# Mutating a nanobody against a DinB family protein

Our target was a DinB family protein from Bacteroidota, possibly just one domain of it.

Here is its sequence: MNKEGIIQQLRVNHQKFCEAVLLLTDEEFISRANGKWTAGQQLDHIYRSVNALNLGLALPKFIIRLYAGKANRPSKTYEALIAKYKLRLGAGGKAVGRFLPREIGNKEKLSQKEKLINAVESLCKKINRYSEPQLDYYILPHPLLGKLTIREMLYFTIYHVEHHQNLTLKNLGK

The site was a mostly helical surface formed by stretches near both ends of the chain, where leucines sit among charged residues.

And here is the nanobody we started from: DVQLQESGGGLVQAGGSLRLSCAASGSIIDFLMMGWWRQAPGKEREFVARILSNGKTKLADSVKGRFTISIDSAENTLALQMNRLKPEDTAVYYCFALGQTVYWGQGTQVTVSS

Structure prediction before any mutation:
């Protein structure tokens, strides 16, 4: 998946998640079933994930290389990265630390959605500062998947919102 | 691009019934959710009913027990059966579907006279 395709998928998938959340009733948005995250917590979790990547990519490229090194292998395909993520989730991978969401109430729903969309647009702008080879050259740490190329981090980000969208809808009460 | 078209609205006496239909240009099974919102004159849109791709349904408390939402996969339509209609149900009813984005129909007027 090239840079233009990545940017398109980031926008489409995050917009779709936001629309799914906006289509919930106010009761559903704050409802907690079986100890699962609320839709508001899902929205905050995705924001925290996108924002963490934004902070990593805010560093100058030479700082990223000095801190994290360079890739020692080609980037995985989108499908291969997602398969690895699903395996790690099945082995008990969970969100920890700064990725744990706070409660988001109905009064904050629209502002939190705007924060997420703005974070995705900011990420897309930073991606444009990288050439296609540079997306495969620089690496960052991922809390579950280890060191990933920037292309692989972006593949994760495209899928991660879809995964949590599906959890949000699955966790709705009857 | 997906197109939604509502039908079945009209004028009905209080206590009567109407059946709204929403035809989709795309395959209805590809949507994560479909449903109905309504807007009365001078009021904000309010939720009426929703069905998820896994078959789970939700109805607003104000219509529970009177309205039924269903999918006719053979006709590729979403339906809203509205029974025991009240003047308070008077509104424009909008079909929606969530695919890659949210799609809205043009709306159909339902008028319930006392």
């Amino acid at each position: 998946m090239n840079k233009e395709g990545i940017i398109q998928q980031l926008r489409v998938n995050h917009q779709k998640f936001c629309e799914a959340v906006l289509l919930l009733t106010d009761e559903e948005f704050i409802s907690r079933a079986n100890g699962k995250w609320t839709a508001g917590q899902q929205l905050d979790h995705i924001y925290r994930s996108v924002n963490a990547l934004n902070l990593g990519l805010a560093l100058p490229k030479f700082i990223i290389r000095l801190y994290a090194g360079k890739a020692n292998r080609p980037s995985k395909t989108y499908e291969a990265l997602i398969a690895k993520y699903k395996l790690r989730l099945g082995a008990g991978g969970k969100a920890v630390g700064r990725f744990l969401p706070r409660e988001i109430g109905n009064k904050e729903k629209l502002s939190q959605k705007e924060k997420l969309i703005n974070a995705v647009e900011s990420l897309c702008k930073k991606i444009n500062r990288y050439s296609e080879p540079q997306l495969d050259y620089y690496i960052l740490p991922h809390p579950l998947l280890g060191k990933l190329t920037i292309r692989e981090m972006l593949y994760f980000t495209i899928y991660h919102v879809e995964h949590h969208q599906n959890l949000t809808l699955k966790n709705l009460g009857k | 691009d997906v197109q939604l078209q509502e039908s079945g609205g009209g004028l009905v006496q209080a206590g009567g019934s109407l059946r709204l239909s929403c035809a989709a240009s795309g395959s209805i099974i590809d949507f994560l959710m479909m449903g109905w919102w309504r807007q009365a004159p001078g009021k904000e849109r309010e939720f009426v009913a929703r069905i998820l791709s896994n078959g789970k349904t939700k109805l607003a408390d104000s219509v529970k027990g009177r309205f039924t939402i269903s999918i006719d996969s053979a006709e590729n339509t979403l339906a809203l059966q509205m029974n025991r209609l009240k003047p308070e149900d008077t509104a424009v009813y909008y079909c929606f579907a969530l695919g890659q984005t949210v799609y809205w129909g043009q709306g159909t007027q339902v008028t319930v006279s006392s």

Numbering runs sequentially along each chain, without an antibody scheme. Every structure and binding effect you will meet was computed, and none was measured.

At the outset, the binder's Met33, Phe96, Leu98, Val102 and Trp104 surrounded the target's Leu23. Its Leu32 lay against the target's Lys16, Gln165 and Leu169, and its Arg50 formed a salt bridge with the target's Glu28. Each round mutated the running best and was compared with it.

## Round 1: D30G

For D30G, the predicted call was better. Neither aspartate nor glycine at this CDR1 position held a steady contact with the target. Nearby, the binder's Met33 gained the target's Ala20, while its Trp104 lost Leu23. Glycine may have let the loop settle differently, though the contacts don't establish that. This became the running best.

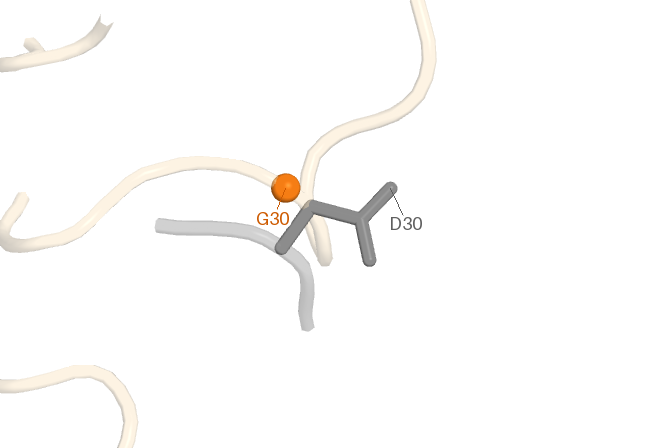
D30G, with no target residue near enough to draw; close-ups show old side chains in gray, new ones in orange and target residues in blue. Only one of the repeated predictions is pictured each time, with dashes for its possible hydrogen bonds; the discussion ignores those that don't recur across predictions.

## Round 2: M34A/N54D/G99L

M34A/N54D/G99L versus the running best gave a large predicted advantage to the variant. Yet binder positions 34 in CDR1 and 54 in CDR2 had no steady target contact before or after, and 99 in CDR3 still only grazed the target's Lys16.

The changes came elsewhere. The binder's framework Trp37 and Trp104 gained the target's Leu23, and its Val102 gained Glu19, while its Lys56 and Gln100 lost contacts. Better burial of that leucine is a plausible explanation, but no single mutation can be credited. All three were carried forward.

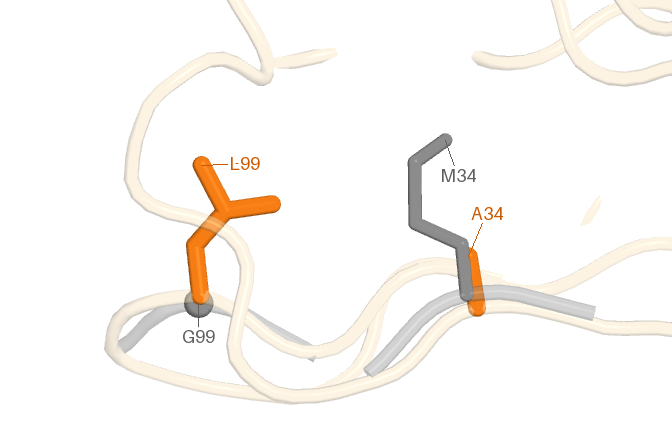
G99L and M34A, with no target residue close enough to show.

## Round 3: V102L

The V102L variant's predicted affinity seemed about the same as the running best's. Leucine at this CDR3 position touched the target's Glu19 and Leu23, just as valine had. Extra packing by the binder's Leu98 and Gln100 brought no evident benefit, and valine stayed.

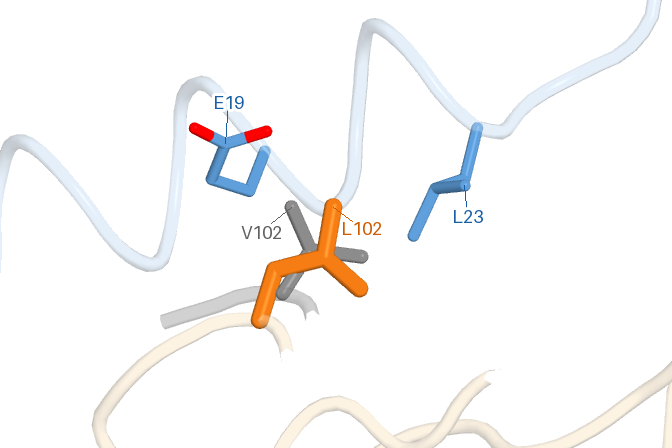
V102L beside the target's Glu19 and Leu23.

## Round 4: L32F/R50F/L98V

With L32F/R50F/L98V, the binder was predicted to rank far below the running best. It moved to another surface, where the three new side chains met the target's Leu59, Ile63, Leu66 and Tyr67. Phenylalanine cannot reproduce the binder's Arg50 salt bridge, and valine has less reach than its Leu98, which had spanned the target's Glu19, Ala20 and Leu23. Either loss might have unseated it, and we kept none of the three.

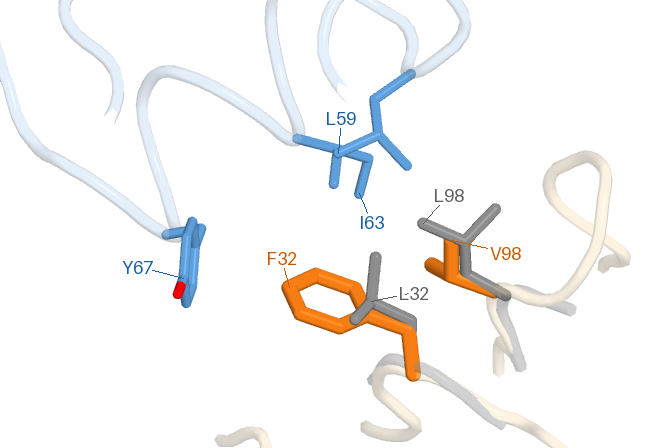
L32F and L98V near the target's Leu59, Ile63 and Tyr67, with the old binder laid onto the new pose.

## Round 5: R50S/L98I/V102G

Carrying R50S/L98I/V102G, the binder was severely impaired in predicted binding, and could not be placed reliably. Serine removed the CDR2 charge that paired with the target's Glu28. In CDR3, isoleucine reshaped one contact with the target's Leu23 and glycine removed another side chain from it, so several supports probably weakened together.

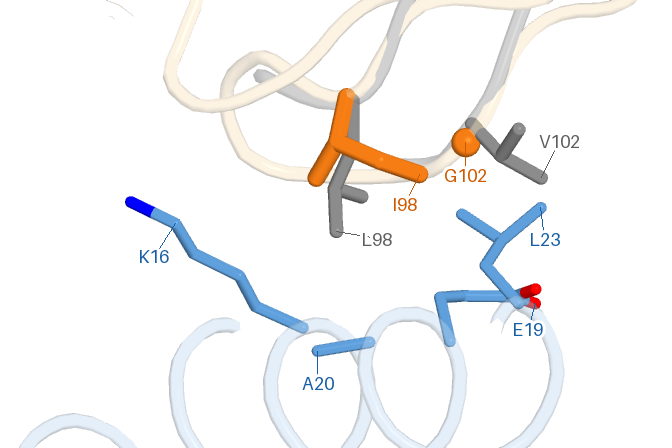
L98I and V102G laid onto the earlier pose, by the target's Lys16, Glu19, Ala20 and Leu23.

## Round 6: R50Y/L99M

Basically, R50Y/L99M pushed predicted binding far downward, leaving no trustworthy arrangement. The binder's Leu99 had hardly touched the target, so suspicion falls on losing Arg50. Tyrosine can donate a hydrogen bond, but offers the target's Glu28 no positive charge.

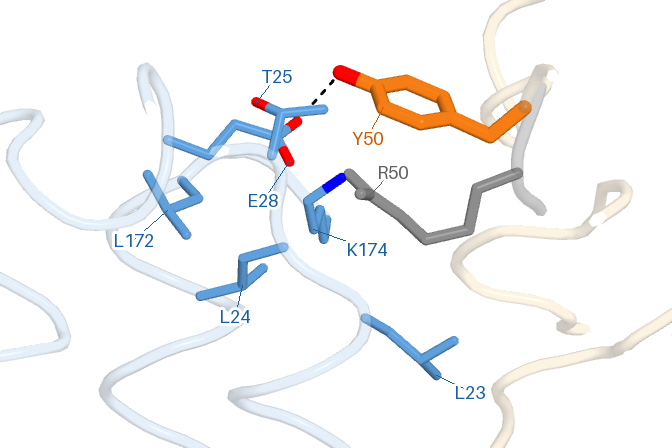
R50Y among the target's Leu23, Thr25, Glu28 and Leu172.

## Round 7: F96L/L99F/Q100E

For F96L/L99F/Q100E, the computed call was far worse. The binder shifted, its new Leu96 meeting the target's Ile63 and its Glu100 pairing with the target's Arg98, while its Phe99 found no steady partner. Taking the Phe96 ring off the target's Leu23 may have loosened the original fit. Notice that a fresh salt bridge did not compensate.

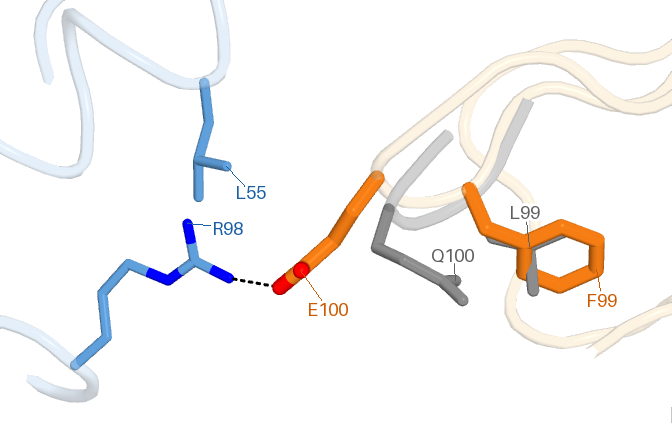
Q100E and L99F near the target's Leu55 and Arg98, with the old binder laid onto the new pose.

## Round 8: M33L/L98Q

M33L/L98Q versus the running best gave a large predicted advantage to the running best, and the variant's position was uncertain. Both original binder residues had covered the target's Ala20 and Leu23. Glutamine would bring a polar amide to that greasy patch, and leucine might fit less readily than flexible methionine.

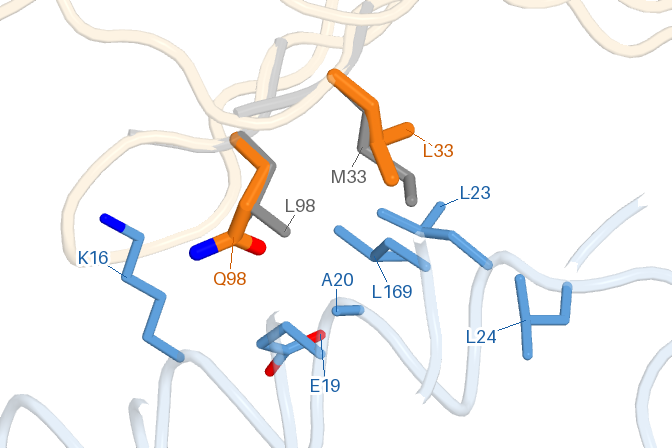
L98Q and M33L laid onto the earlier pose, around the target's Glu19, Ala20, Leu23 and Leu169.

## Round 9: L52V

Seemingly, L52V left the modelled affinity level with the running best's. Both side chains at this CDR2 position only brushed the target's Leu169, so shortening presumably cost little. The binder's Lys56 gained a hydrogen bond to the backbone of the target's Lys170, without apparent benefit. Leucine stayed.

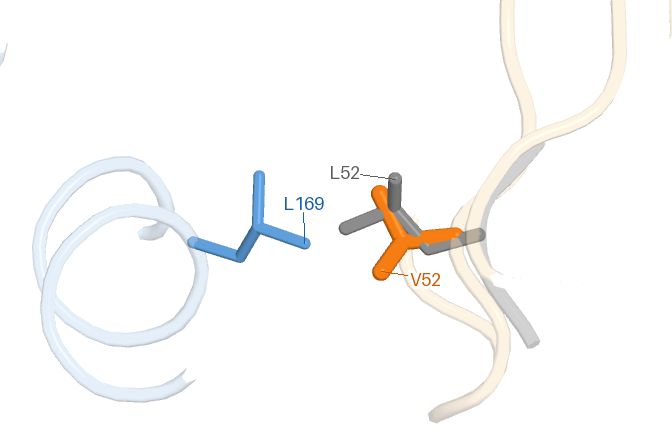
L52V next to the target's Leu169.

## Round 10: R50P/L52R/L99N

With R50P/L52R/L99N, the binder likely ranked far below the running best, with no dependable placement predicted. Proline removed the salt bridge to the target's Glu28 and may have distorted the binder's strand. Arginine at binder position 52, beside the target's hydrophobic Leu169, evidently did not make up for it.

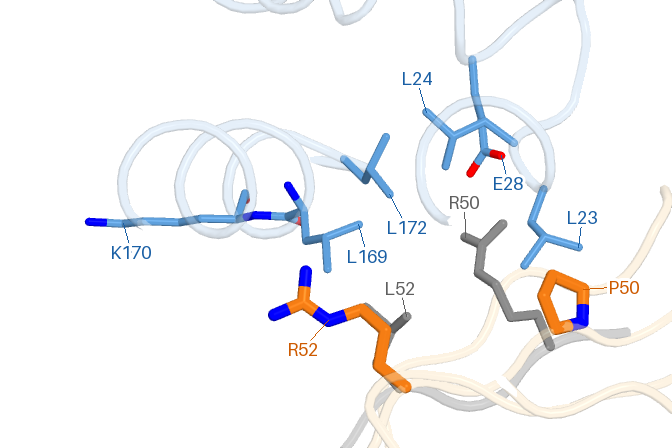
R50P and L52R laid onto the earlier pose, near the target's Leu23, Glu28, Leu169 and Leu172.

## Round 11: L52I/V102L

Carrying L52I/V102L, the binder was essentially unchanged in predicted binding. Its Ile52 now packed against the target's Leu169, and its Lys56 hydrogen-bonded to the backbone there. However, its Leu102 and Trp37 lost the target's Leu23. Gains and losses may have cancelled, and the running best stood.

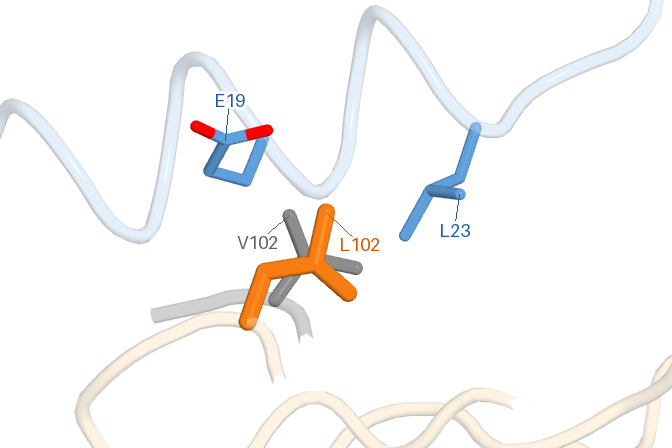
V102L alongside the target's Glu19 and Leu23.

## Round 12: L32D/F96M

Basically, L32D/F96M sent computed binding sharply downward, and no convincing complex emerged. The binder's Leu32 had rested on the target's Lys16, Gln165 and Leu169. Aspartate might seem to suit the lysine, but it would put a charge against the leucine. Methionine also took the binder's Phe96 ring away from the target's Leu23, so either mutation could be responsible.

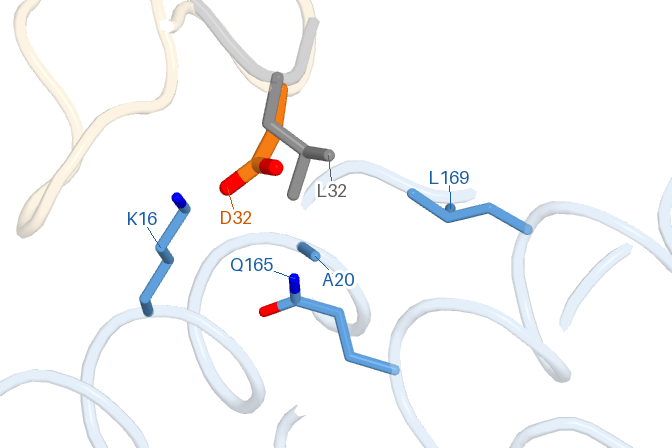
L32D laid onto the earlier pose, facing the target's Lys16, Ala20, Gln165 and Leu169.

## Round 13: M33W/L98W/V102W

For M33W/L98W/V102W, the predicted call was far worse, and the docking was unresolved. All three original side chains had touched the target's Leu23. Three tryptophans were probably too bulky for that space, however hydrophobic they were.

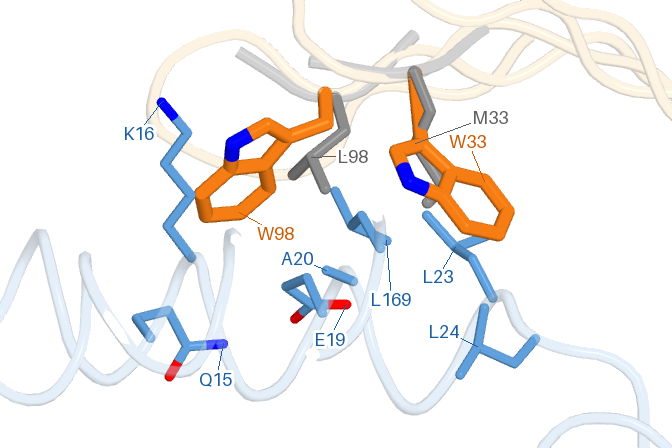
M33W and L98W laid onto the earlier pose, near the target's Lys16, Glu19, Ala20 and Leu23.

## Round 14: L32F/K56F

L32F/K56F versus the running best gave the predicted advantage to the variant. The binder's Phe32 kept leucine's three partners and added the target's Ala20. In CDR2, where Lys56 had only skimmed the target, Phe56 packed on the target's Lys174. The binder's Leu52 closed onto Leu169 and Lys174, and its Asp54 formed a salt bridge with that lysine. The binder's Met33 lost Ala20, and its Lys58 lost its packing on Glu28.

A lysine offers a greasy stem and a charged tip, and CDR2 now appeared to use both. We cannot divide the credit, and both mutations went forward. L32F had also been in round 4, which suggests its companions caused that setback.

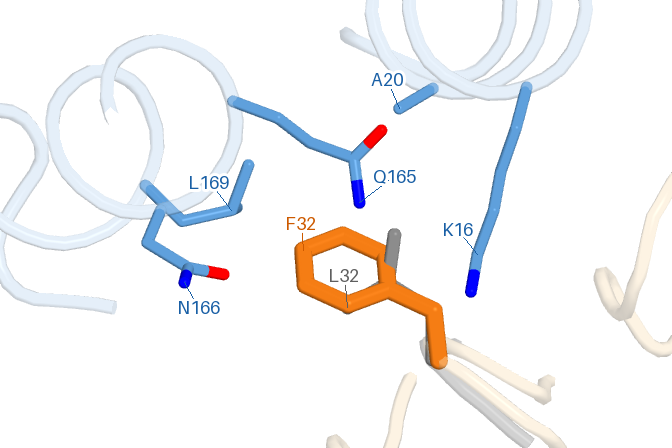
L32F against the target's Lys16, Ala20, Gln165 and Leu169.

## Round 15: K58Y/Q100W

The K58Y/Q100W variant's predicted affinity seemed lower than the running best's. The binder's Lys58 had been salt-bridged to the target's Glu28 and packed on Lys174. Tyrosine instead reached the target's Leu172, Gly173 and the Leu169 backbone, and the binder's Leu52, Asp54 and Phe56 all lost Lys174. Since position 100 remained marginal, the disrupted CDR2 network is the likelier cause.

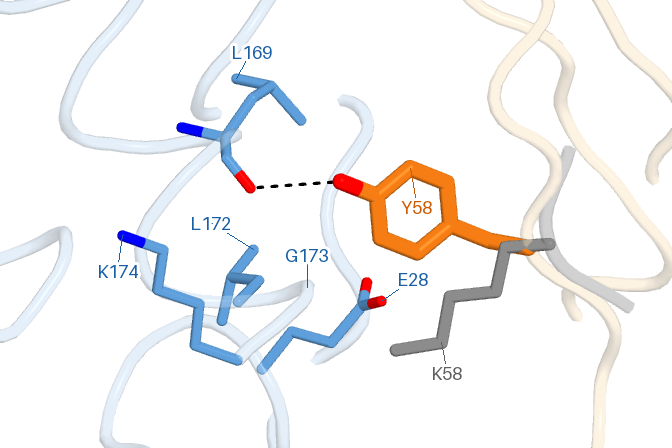
K58Y among the target's Glu28, Leu169, Leu172, Gly173 and Lys174.

## Round 16: F32L/F56D/T57I

With F32L/F56D/T57I, the binder was expected to rank far below the running best. Its pose changed, with Leu32 landing on the target's Tyr67 and neither Asp56 nor Ile57 making steady contact. Leucine at 32 had supported the original pose before, so I would suspect the CDR2 mutations, perhaps the exchange of a ring for a second acid near the binder's Asp54.

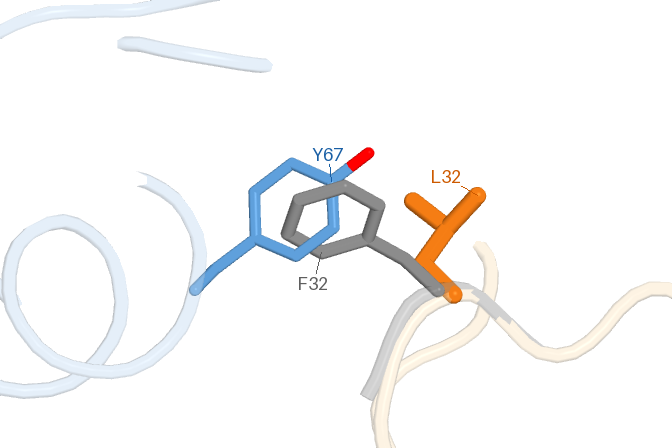
F32L by the target's Tyr67, with the old binder laid onto the new pose.

## Round 17: D54M/L99V

Carrying D54M/L99V, the binder was impaired in modelled binding. Its Met54 lost the salt bridge to the target's Lys174 and found no replacement, while its Val99 grazed Lys16 as leucine had. That points to the missing charge, although it was not tested alone.

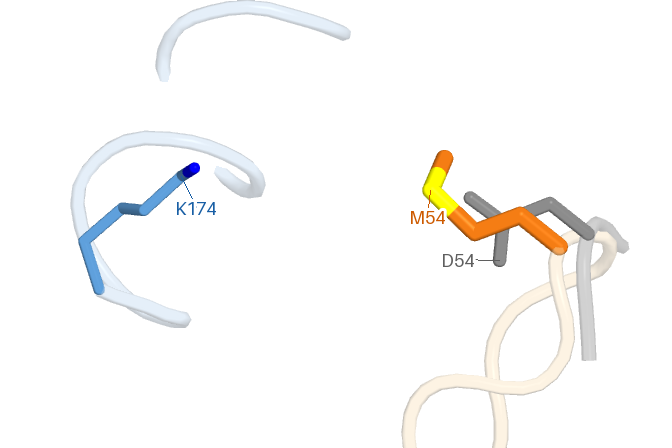
D54M near the target's Lys174.

## Round 18: L99W/Q100Y/T101R

Basically, L99W/Q100Y/T101R moved predicted binding nowhere. The binder's Tyr100 packed on the target's Val12 and made a backbone-to-backbone hydrogen bond with Lys16, but its Trp99 and Arg101 stayed peripheral. Its Phe32 lost the target's Ala20 and its Leu98 lost Lys16, possibly offsetting the gain. The running best stayed.

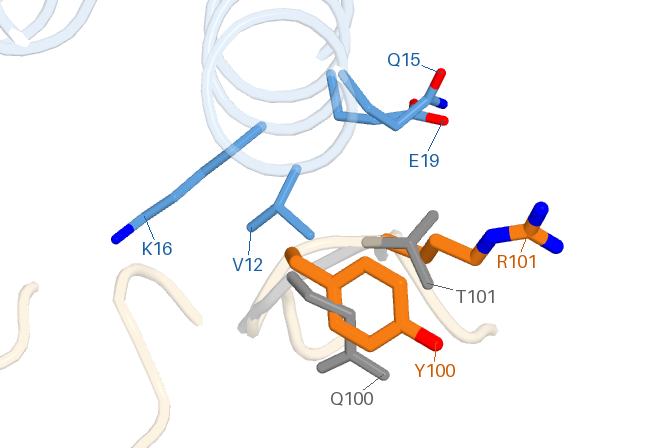
Q100Y and T101R beside the target's Val12, Gln15, Lys16 and Glu19.

## What this target wants

The overall best came from round 14 and carried D30G/L32F/M34A/N54D/K56F/G99L. It was predicted to bind far better than the start, with a confidently modelled interface.

Here is its sequence: DVQLQESGGGLVQAGGSLRLSCAASGSIIGFFMAGWWRQAPGKEREFVARILSDGFTKLADSVKGRFTISIDSAENTLALQMNRLKPEDTAVYYCFALLQTVYWGQGTQVTVSS

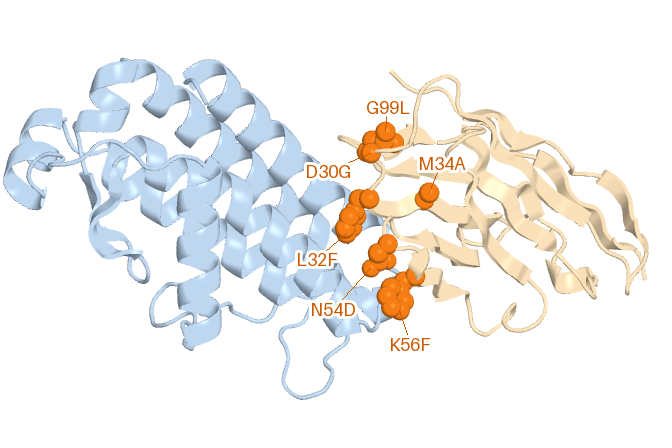
The whole final complex, with the target pale blue, the binder pale orange and side chains that differ from the start as orange spheres.

The predictions favored a fitted hydrophobic cup around the target's Leu23, made of the binder's Met33, Trp37, Phe96, Leu98, Val102 and Trp104, with its Phe47 on the target's Thr25 nearby. They also favored a large hydrophobic residue at binder position 32, with phenylalanine spanning the target's Lys16, Ala20, Gln165 and Leu169.

In CDR2, they favored positive Arg50 and Lys58 facing the target's Glu28, and negative Asp54 with hydrophobic Leu52 and Phe56 around its Lys174. Similar aliphatic residues were tolerated at binder positions 52 and 102, and the peripheral positions 99 to 101 accepted much larger ones.

Most mutations came in groups, so these assignments remain inferences. Still, the predictions argued against replacing the binder's Arg50, giving up its other salt bridges, putting a charge at its position 32, or shrinking, overfilling or adding polarity to the cup around the target's Leu23.